Biochemist: The target is ribosome-binding factor A from Candidatus Atelocyanobacterium thalassa: MANSRRVSRISSLIKREISNMLLFDIKDDRVGAGMISITNVYLSGDLQHVKIFVSIYGTEELQLETMQGLRSSEGYVRKELAQRIRLRRAPDVQFFQDHSIEKGNEMLHLLNELRDTDTTEQDASSLI

The starting minibinder is: SKEEARAIKRDFDRHMYRYNKMKDELKAAEGDEAKVKKLKIRIFNAKTTIRALFPEEVAAAQQ

Backbone model:
Amino acid sequence: MANSRRVSRISSLIKREISNMLLFDIKDDRVGAGMISITNVYLSGDLQHVKIFVSIYGTEELQLETMQGLRSSEGYVRKELAQRIRLRRAPDVQFFQDHSIEKGNEMLHLLNELRDTDTTEQDASSLI
Amino acid sequence: SKEEARAIKRDFDRHMYRYNKMKDELKAAEGDEAKVKKLKIRIFNAKTTIRALFPEEVAAAQQ
């Protein structure tokens, strides 16, 4: 078993790499069906299992579609993660939906903005 | 640590580069309603994720 500092450091690195993959590399259109937030990444102490928790905002249909796309992508993510993070063995990767954020007022607001969105907010200049 | 902070900054720069490329793709997709809709969702996801993962780097870039 790796010590907790090593597990924490690798978990942080995995979260950033998974974020990059989900945002930019996965081509499955179902992954982009809903608004996604990675809420937690858990790495087992033996470094063999990665659990990725996501919140998905949208209708129940969009949530199901997004989760199907994410689960179909687990093999790709495992392969890419092994290449990007030098671990002795590639960890198993599983996606789970996090329902704890569904009642968040902020995320309901963001969902409504997406449904009604045109280009009135300048996301390019206001983001960063 | 100093090394970890450099790694986080490198990852931030990588996310920002790809995010900006996607915004360029959105501009180029004008007229394709399905592609524009899909890109807007992906850009929104990238915006919120980058702000959550790299709060210090975002704050520094906005100054």

Structural biologist: Every structure and binding effect here comes from a prediction model, not a laboratory measurement.

Biochemist: In the binder's second helix, I41 grazes target G32 and G34, and R51 grazes target L127. Could I41→F with R51→A boost binding?

Structural biologist: No, predicted binding falls sharply, with no reliable placement on the target. The ring may be too bulky, but either change could be responsible.

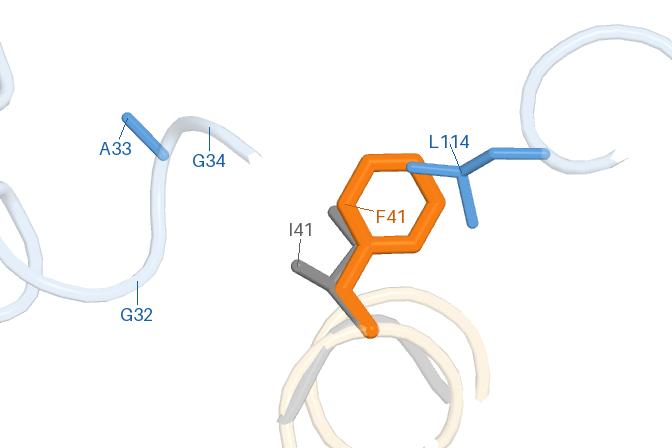
I41→F overlaid on the earlier pose near target G32 and G34, with the old side chain gray, the new orange and the target blue. Throughout, dashed lines are the polar contacts of just the one model drawn; the text counts only contacts that most of the models share.

Biochemist: R18, in the first helix, hydrogen-bonds to target N20, lies against F24 and pairs with D25. Does R18→D make a better binder?

Structural biologist: No, a far worse one in the prediction, which finds no convincing complex. Aspartate probably repels target D25.

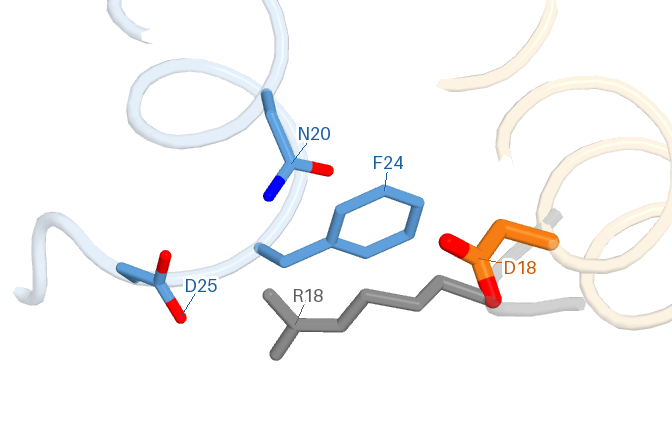
R18→D beside target N20, F24 and D25.

Biochemist: Binder M22 rests on target F24. Does the M22→Y variant show enhanced affinity?

Structural biologist: No, predicted affinity is greatly diminished and the placement uncertain. A rigid ring may not fit where flexible methionine does.

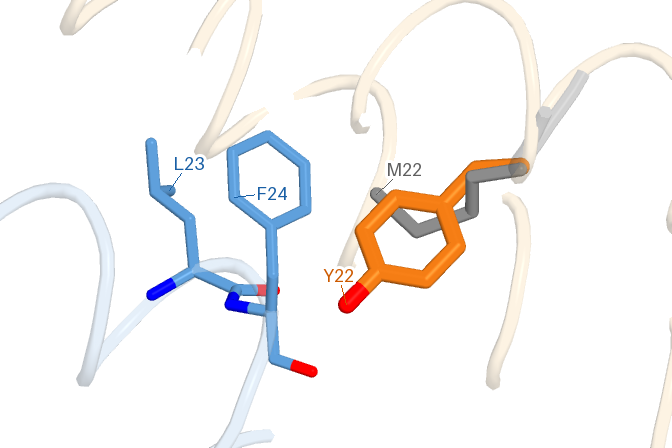
M22→Y overlaid on the earlier pose near target L23 and F24.

Biochemist: Binder F44 contacts target M35 and L110, and T49 contacts target L23. Does F44→V with T49→K improve binding, or is it a liability?

Structural biologist: It's a large predicted liability, leaving no dependable binding mode. Lysine may suit the greasy L23 poorly, though the changes aren't separated.

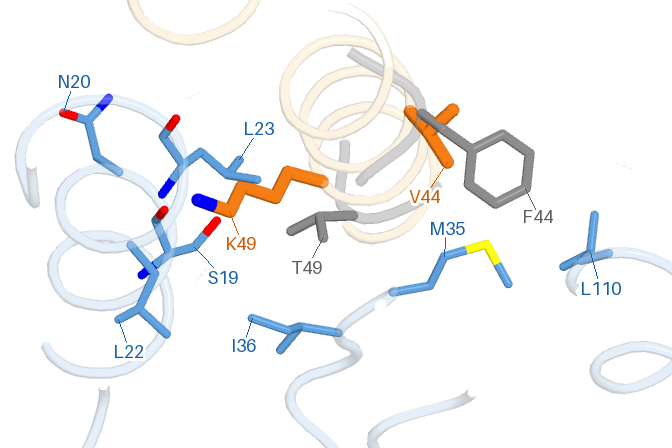
F44→V and T49→K overlaid on the earlier pose near target L23, M35 and L110.

Biochemist: Binder K40 skims target T119, and L53 leans on target K15. Could K40→I with L53→A strengthen binding?

Structural biologist: No, modelled binding is much weaker, without a trustworthy pose. Shortening L53 plausibly removes useful packing, but K40→I may contribute.

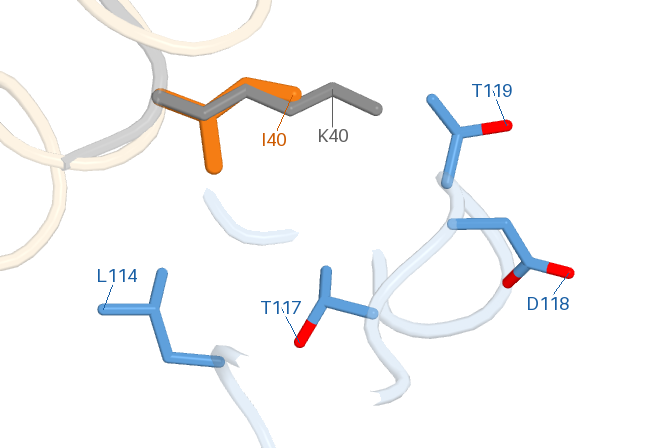
K40→I overlaid on the earlier pose near target T117 and T119.

Biochemist: Binder I8 brushes target R16, and F44 sits against M35 and L110. Do I8→V and F44→R make a better binder?

Structural biologist: Yes, the prediction improves, and this becomes the working design. V8 still brushes R16, while R44 keeps M35 but loses L110. Arginine may suit the acidic residues nearby, such as target E113, but neither change earns sole credit.

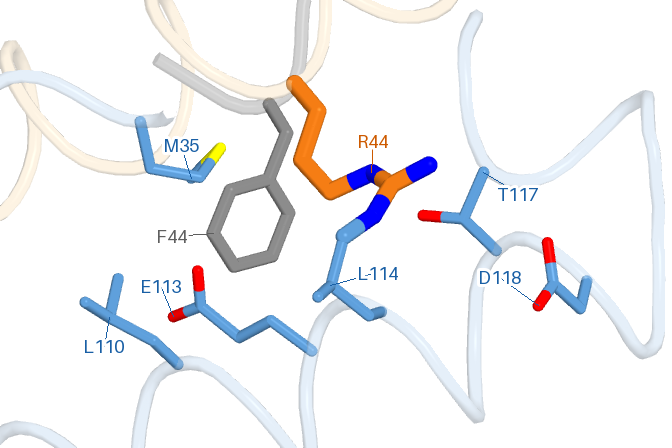
F44→R near target M35, L110 and E113.

Biochemist: Binder R18 still reaches target N20, F24 and D25. Does R18→G enhance affinity over the working design?

Structural biologist: Yes, predicted affinity is enhanced, so we keep it. G18 only grazes F24, and binder Y19 gains a hydrogen bond to the backbone of target L127. Arginine's contacts appear dispensable. Glycine may let the helix settle, without bringing aspartate's charge near D25.

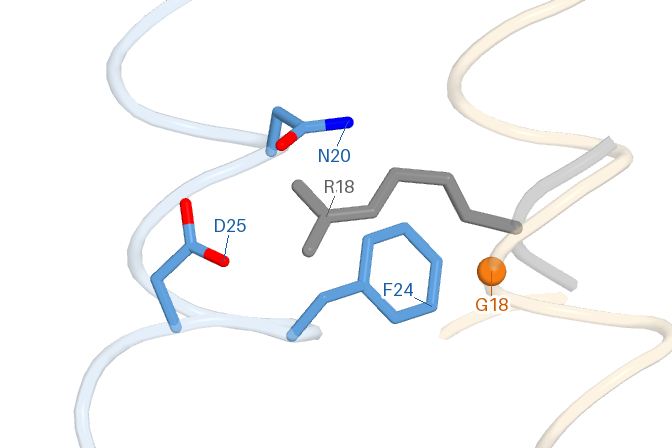
R18→G beside target N20, F24 and D25.

Biochemist: Binder R44 now forms a salt bridge with target E113 and touches L114 and T117, while N45 meets M35. Do R44→E and N45→Y help or hurt?

Structural biologist: They hurt predicted binding badly. Y45 reaches target L23, M35 and I36, but E44 keeps only L114, and binder R51 loses target I128. Charge reversal near E113 or crowding by tyrosine could explain it.

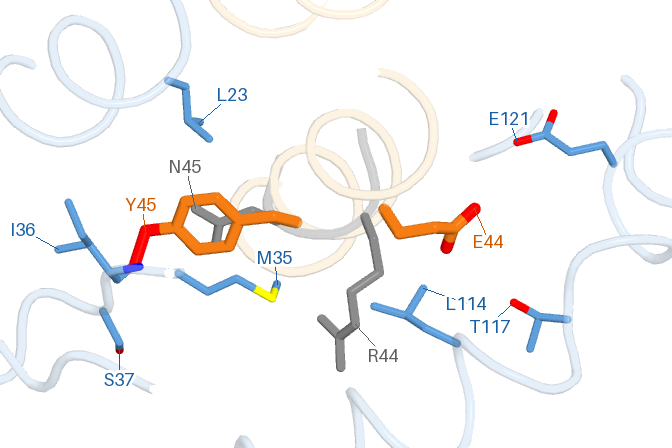
R44→E and N45→Y near target L23, M35, I36 and L114.

Biochemist: Binder A46 nestles against target L23 and F24, and K47 against I128. Could A46→F with K47→H boost binding?

Structural biologist: No, expected binding drops steeply. F46 adds target L127 and H47 moves to A124 and L127, but binder Y19 and I50 lose I128. The rings may displace the target's tail.

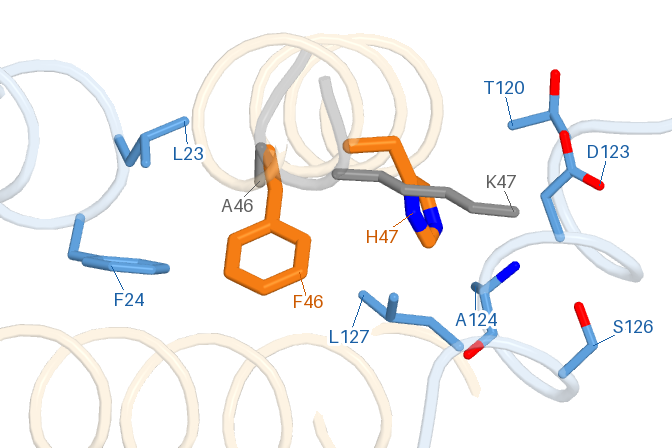
A46→F and K47→H near target L23, F24, A124 and L127.

Biochemist: Binder E4 hardly reaches target R9. D11 forms a salt bridge with target R16 but sits near E17. Do E4→F and D11→S make a better binder?

Structural biologist: Yes, by prediction, and both join the working design. F4 covers target R9 and L13, S11 hydrogen-bonds to E17, and binder A7 and V8 settle against L13 and R16. Added nonpolar packing and relieved repulsion probably outweigh the lost salt bridge and hydrogen bonds from binder H15 and Y19.

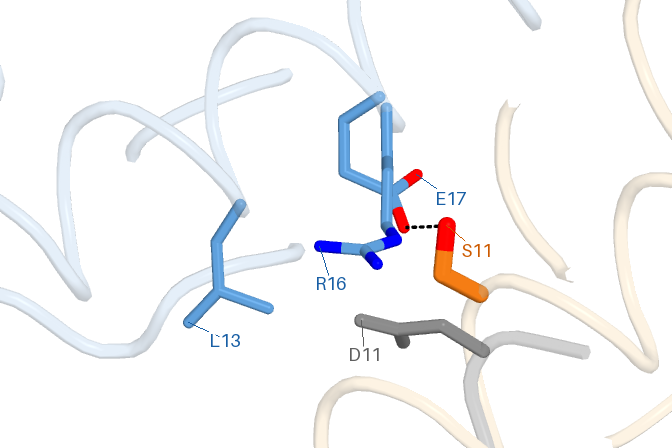
D11→S beside target L13, R16 and E17.

Biochemist: With F4 on target R9 and L13, and S11 bonded to E17, does the F4→Y, S11→D variant show enhanced affinity?

Structural biologist: No, computed affinity is diminished. Y4 merely brushes R16, and D11 regains its salt bridge along with its unfavorable neighbor, E17. Binder A7 and V8 lose their packing, suggesting this end of the helix sits less snugly.

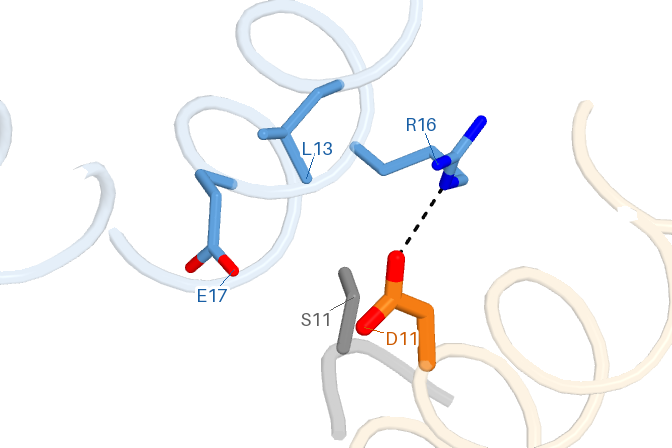
S11→D beside target L13, R16 and E17.

Biochemist: F4 covers target R9 and L13, while R44 now only skims T117. Is F4→E with R44→Y an improvement or a liability?

Structural biologist: A predicted liability. E4 pairs with R9, and Y44 meets target L110 and E113, but binder positions 4 and 7 both lose L13. That lost packing may be the cost, though Y44 could share the blame.

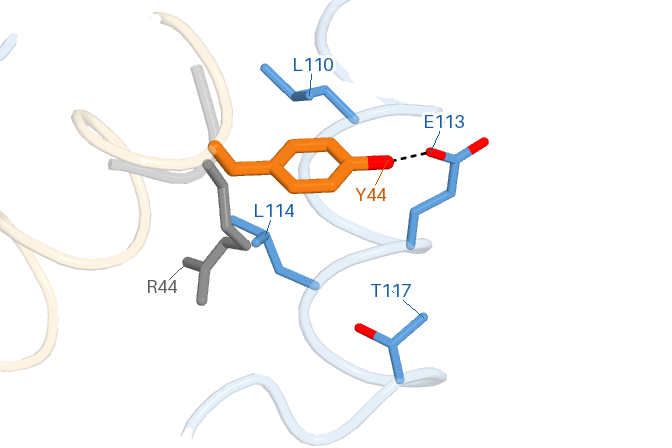
R44→Y near target L110, E113 and T117.

Biochemist: Binder R14 pairs with target E17 and contacts N20 and R84, while Y19 rests on L127. Could R14→V with Y19→W boost binding?

Structural biologist: No, modelled binding weakens. W19 adds target I128, but V14 only grazes N20. The larger ring probably cannot repay the missing salt bridge.

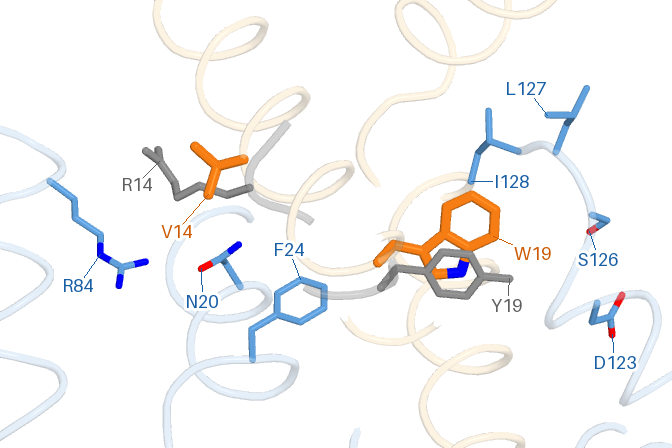
R14→V and Y19→W near target N20, R84, L127 and I128.

Biochemist: Binder H15 hydrogen-bonds to the backbone of target R16 and N20. Does H15→F make a better binder when F4, on R9 and L13, also becomes E?

Structural biologist: No, a worse one in the model. F15 spreads across target R16, S19, N20, L23 and F24 but cannot make those hydrogen bonds. E4 pairs with R9 and L13 is again uncovered, so either change could be at fault.

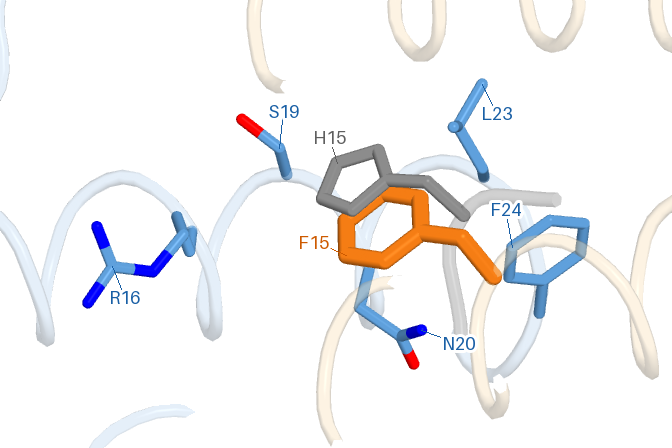
H15→F near target R16, N20, L23 and F24.

Biochemist: Binder S1 brushes target R9, and M22 lies on F24. Do S1→Q and M22→A enhance affinity?

Structural biologist: No, predicted affinity is comparable, and the working design stands. Q1 still brushes R9. A22 makes no lasting contact, while binder R42 picks up F24. Position 22 seems to tolerate shrinking better than a ring.

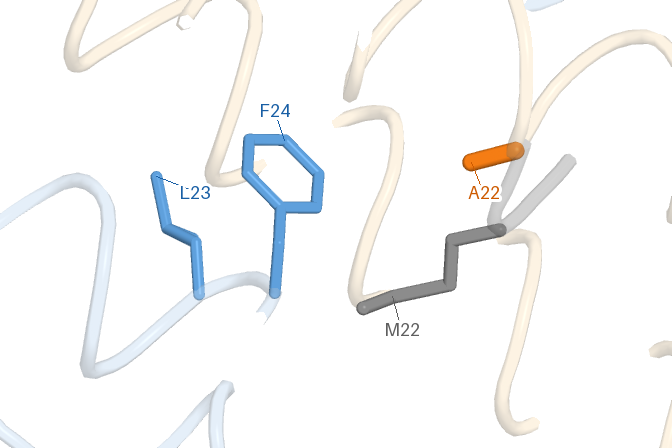
M22→A near target L23 and F24.

Biochemist: F54, in the loop after the binder's second helix, lies against target R16. Does F54→M help or hurt?

Structural biologist: It severely hurts predicted binding, with no credible complex. A flat ring may support arginine, or brace the binder's fold, in a way methionine cannot.

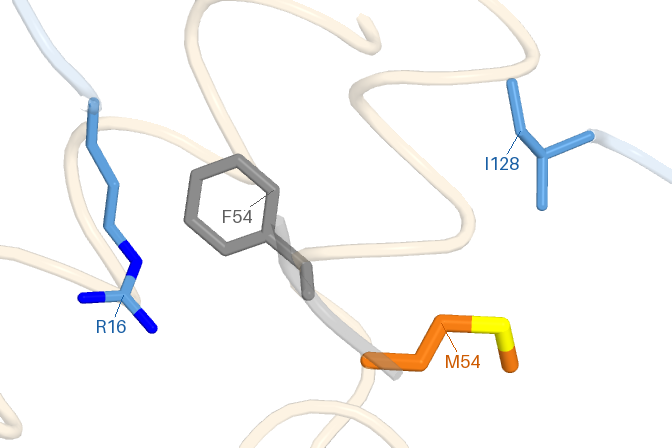
F54→M overlaid on the earlier pose near target R16 and I128.

Biochemist: Binder E3 has no lasting target contact, and R10 sits near the similarly charged target R86. Could E3→L with R10→Q boost binding?

Structural biologist: No, predicted binding stays about level, so neither is kept. Neither new residue engages the target, and binder R14 loses its packing against R84. The repulsion at R86 seems to matter little.

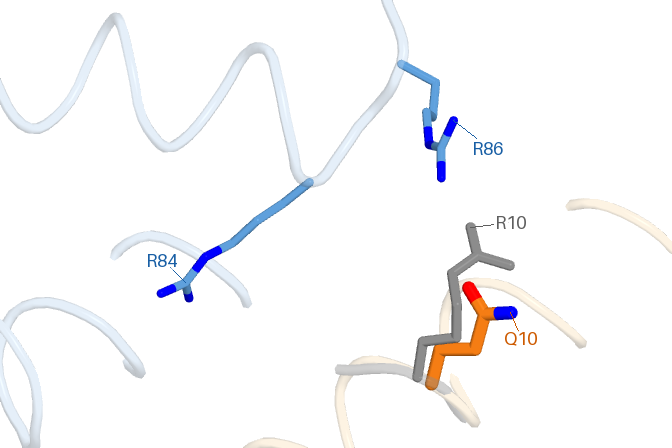
R10→Q near target R84 and R86.

Biochemist: Which design comes out best?

Structural biologist: The one carrying E4→F, I8→V, D11→S, R18→G and F44→R. It has a confidently modelled interface and far better predicted binding than the start: SKEFARAVKRSFDRHMYGYNKMKDELKAAEGDEAKVKKLKIRIRNAKTTIRALFPEEVAAAQQ

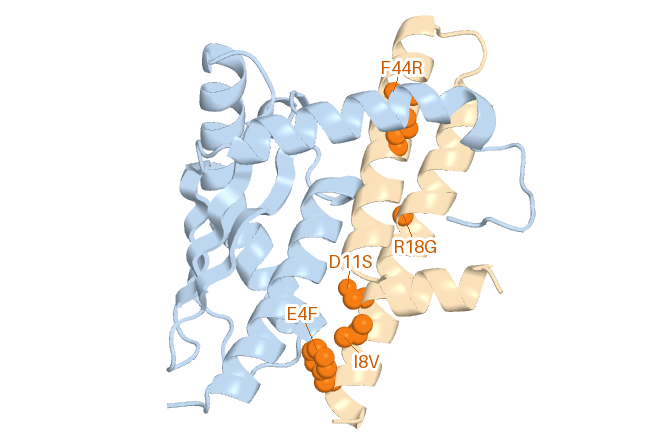
The final complex, with the target pale blue, the binder pale orange and side chains that differ from the start as orange spheres.

Biochemist: So what does this target want from a binder?

Structural biologist: Along the binder's first helix, the predictions favor phenylalanine at 4 against target R9 and L13, with small nonpolar residues at 7 and 8. They favor neutral serine at 11 and arginine at 14 facing E17, histidine at 15 bonding to the target's backbone, and glycine at 18.

Further along, the best design sets small A46 and T49 against target L23, N45 against M35, and L53 and aromatic F54 against R16, with arginine at 44. M16, Y19 and V58 offer nonpolar surfaces to the target's tail at L127 and I128. The evidence is cleanest at 18, 22 and 54, where changes come singly; most other preferences are inferred from pairs.

The predictions discourage aspartate at 18, tyrosine at 22 and methionine at 54. More tentatively, they discourage acids at 4, 11 and 44, and bulky rings at 41, 45 and 46. Around target L23 and F24, a larger side chain can touch more of the target and still give weaker predicted binding.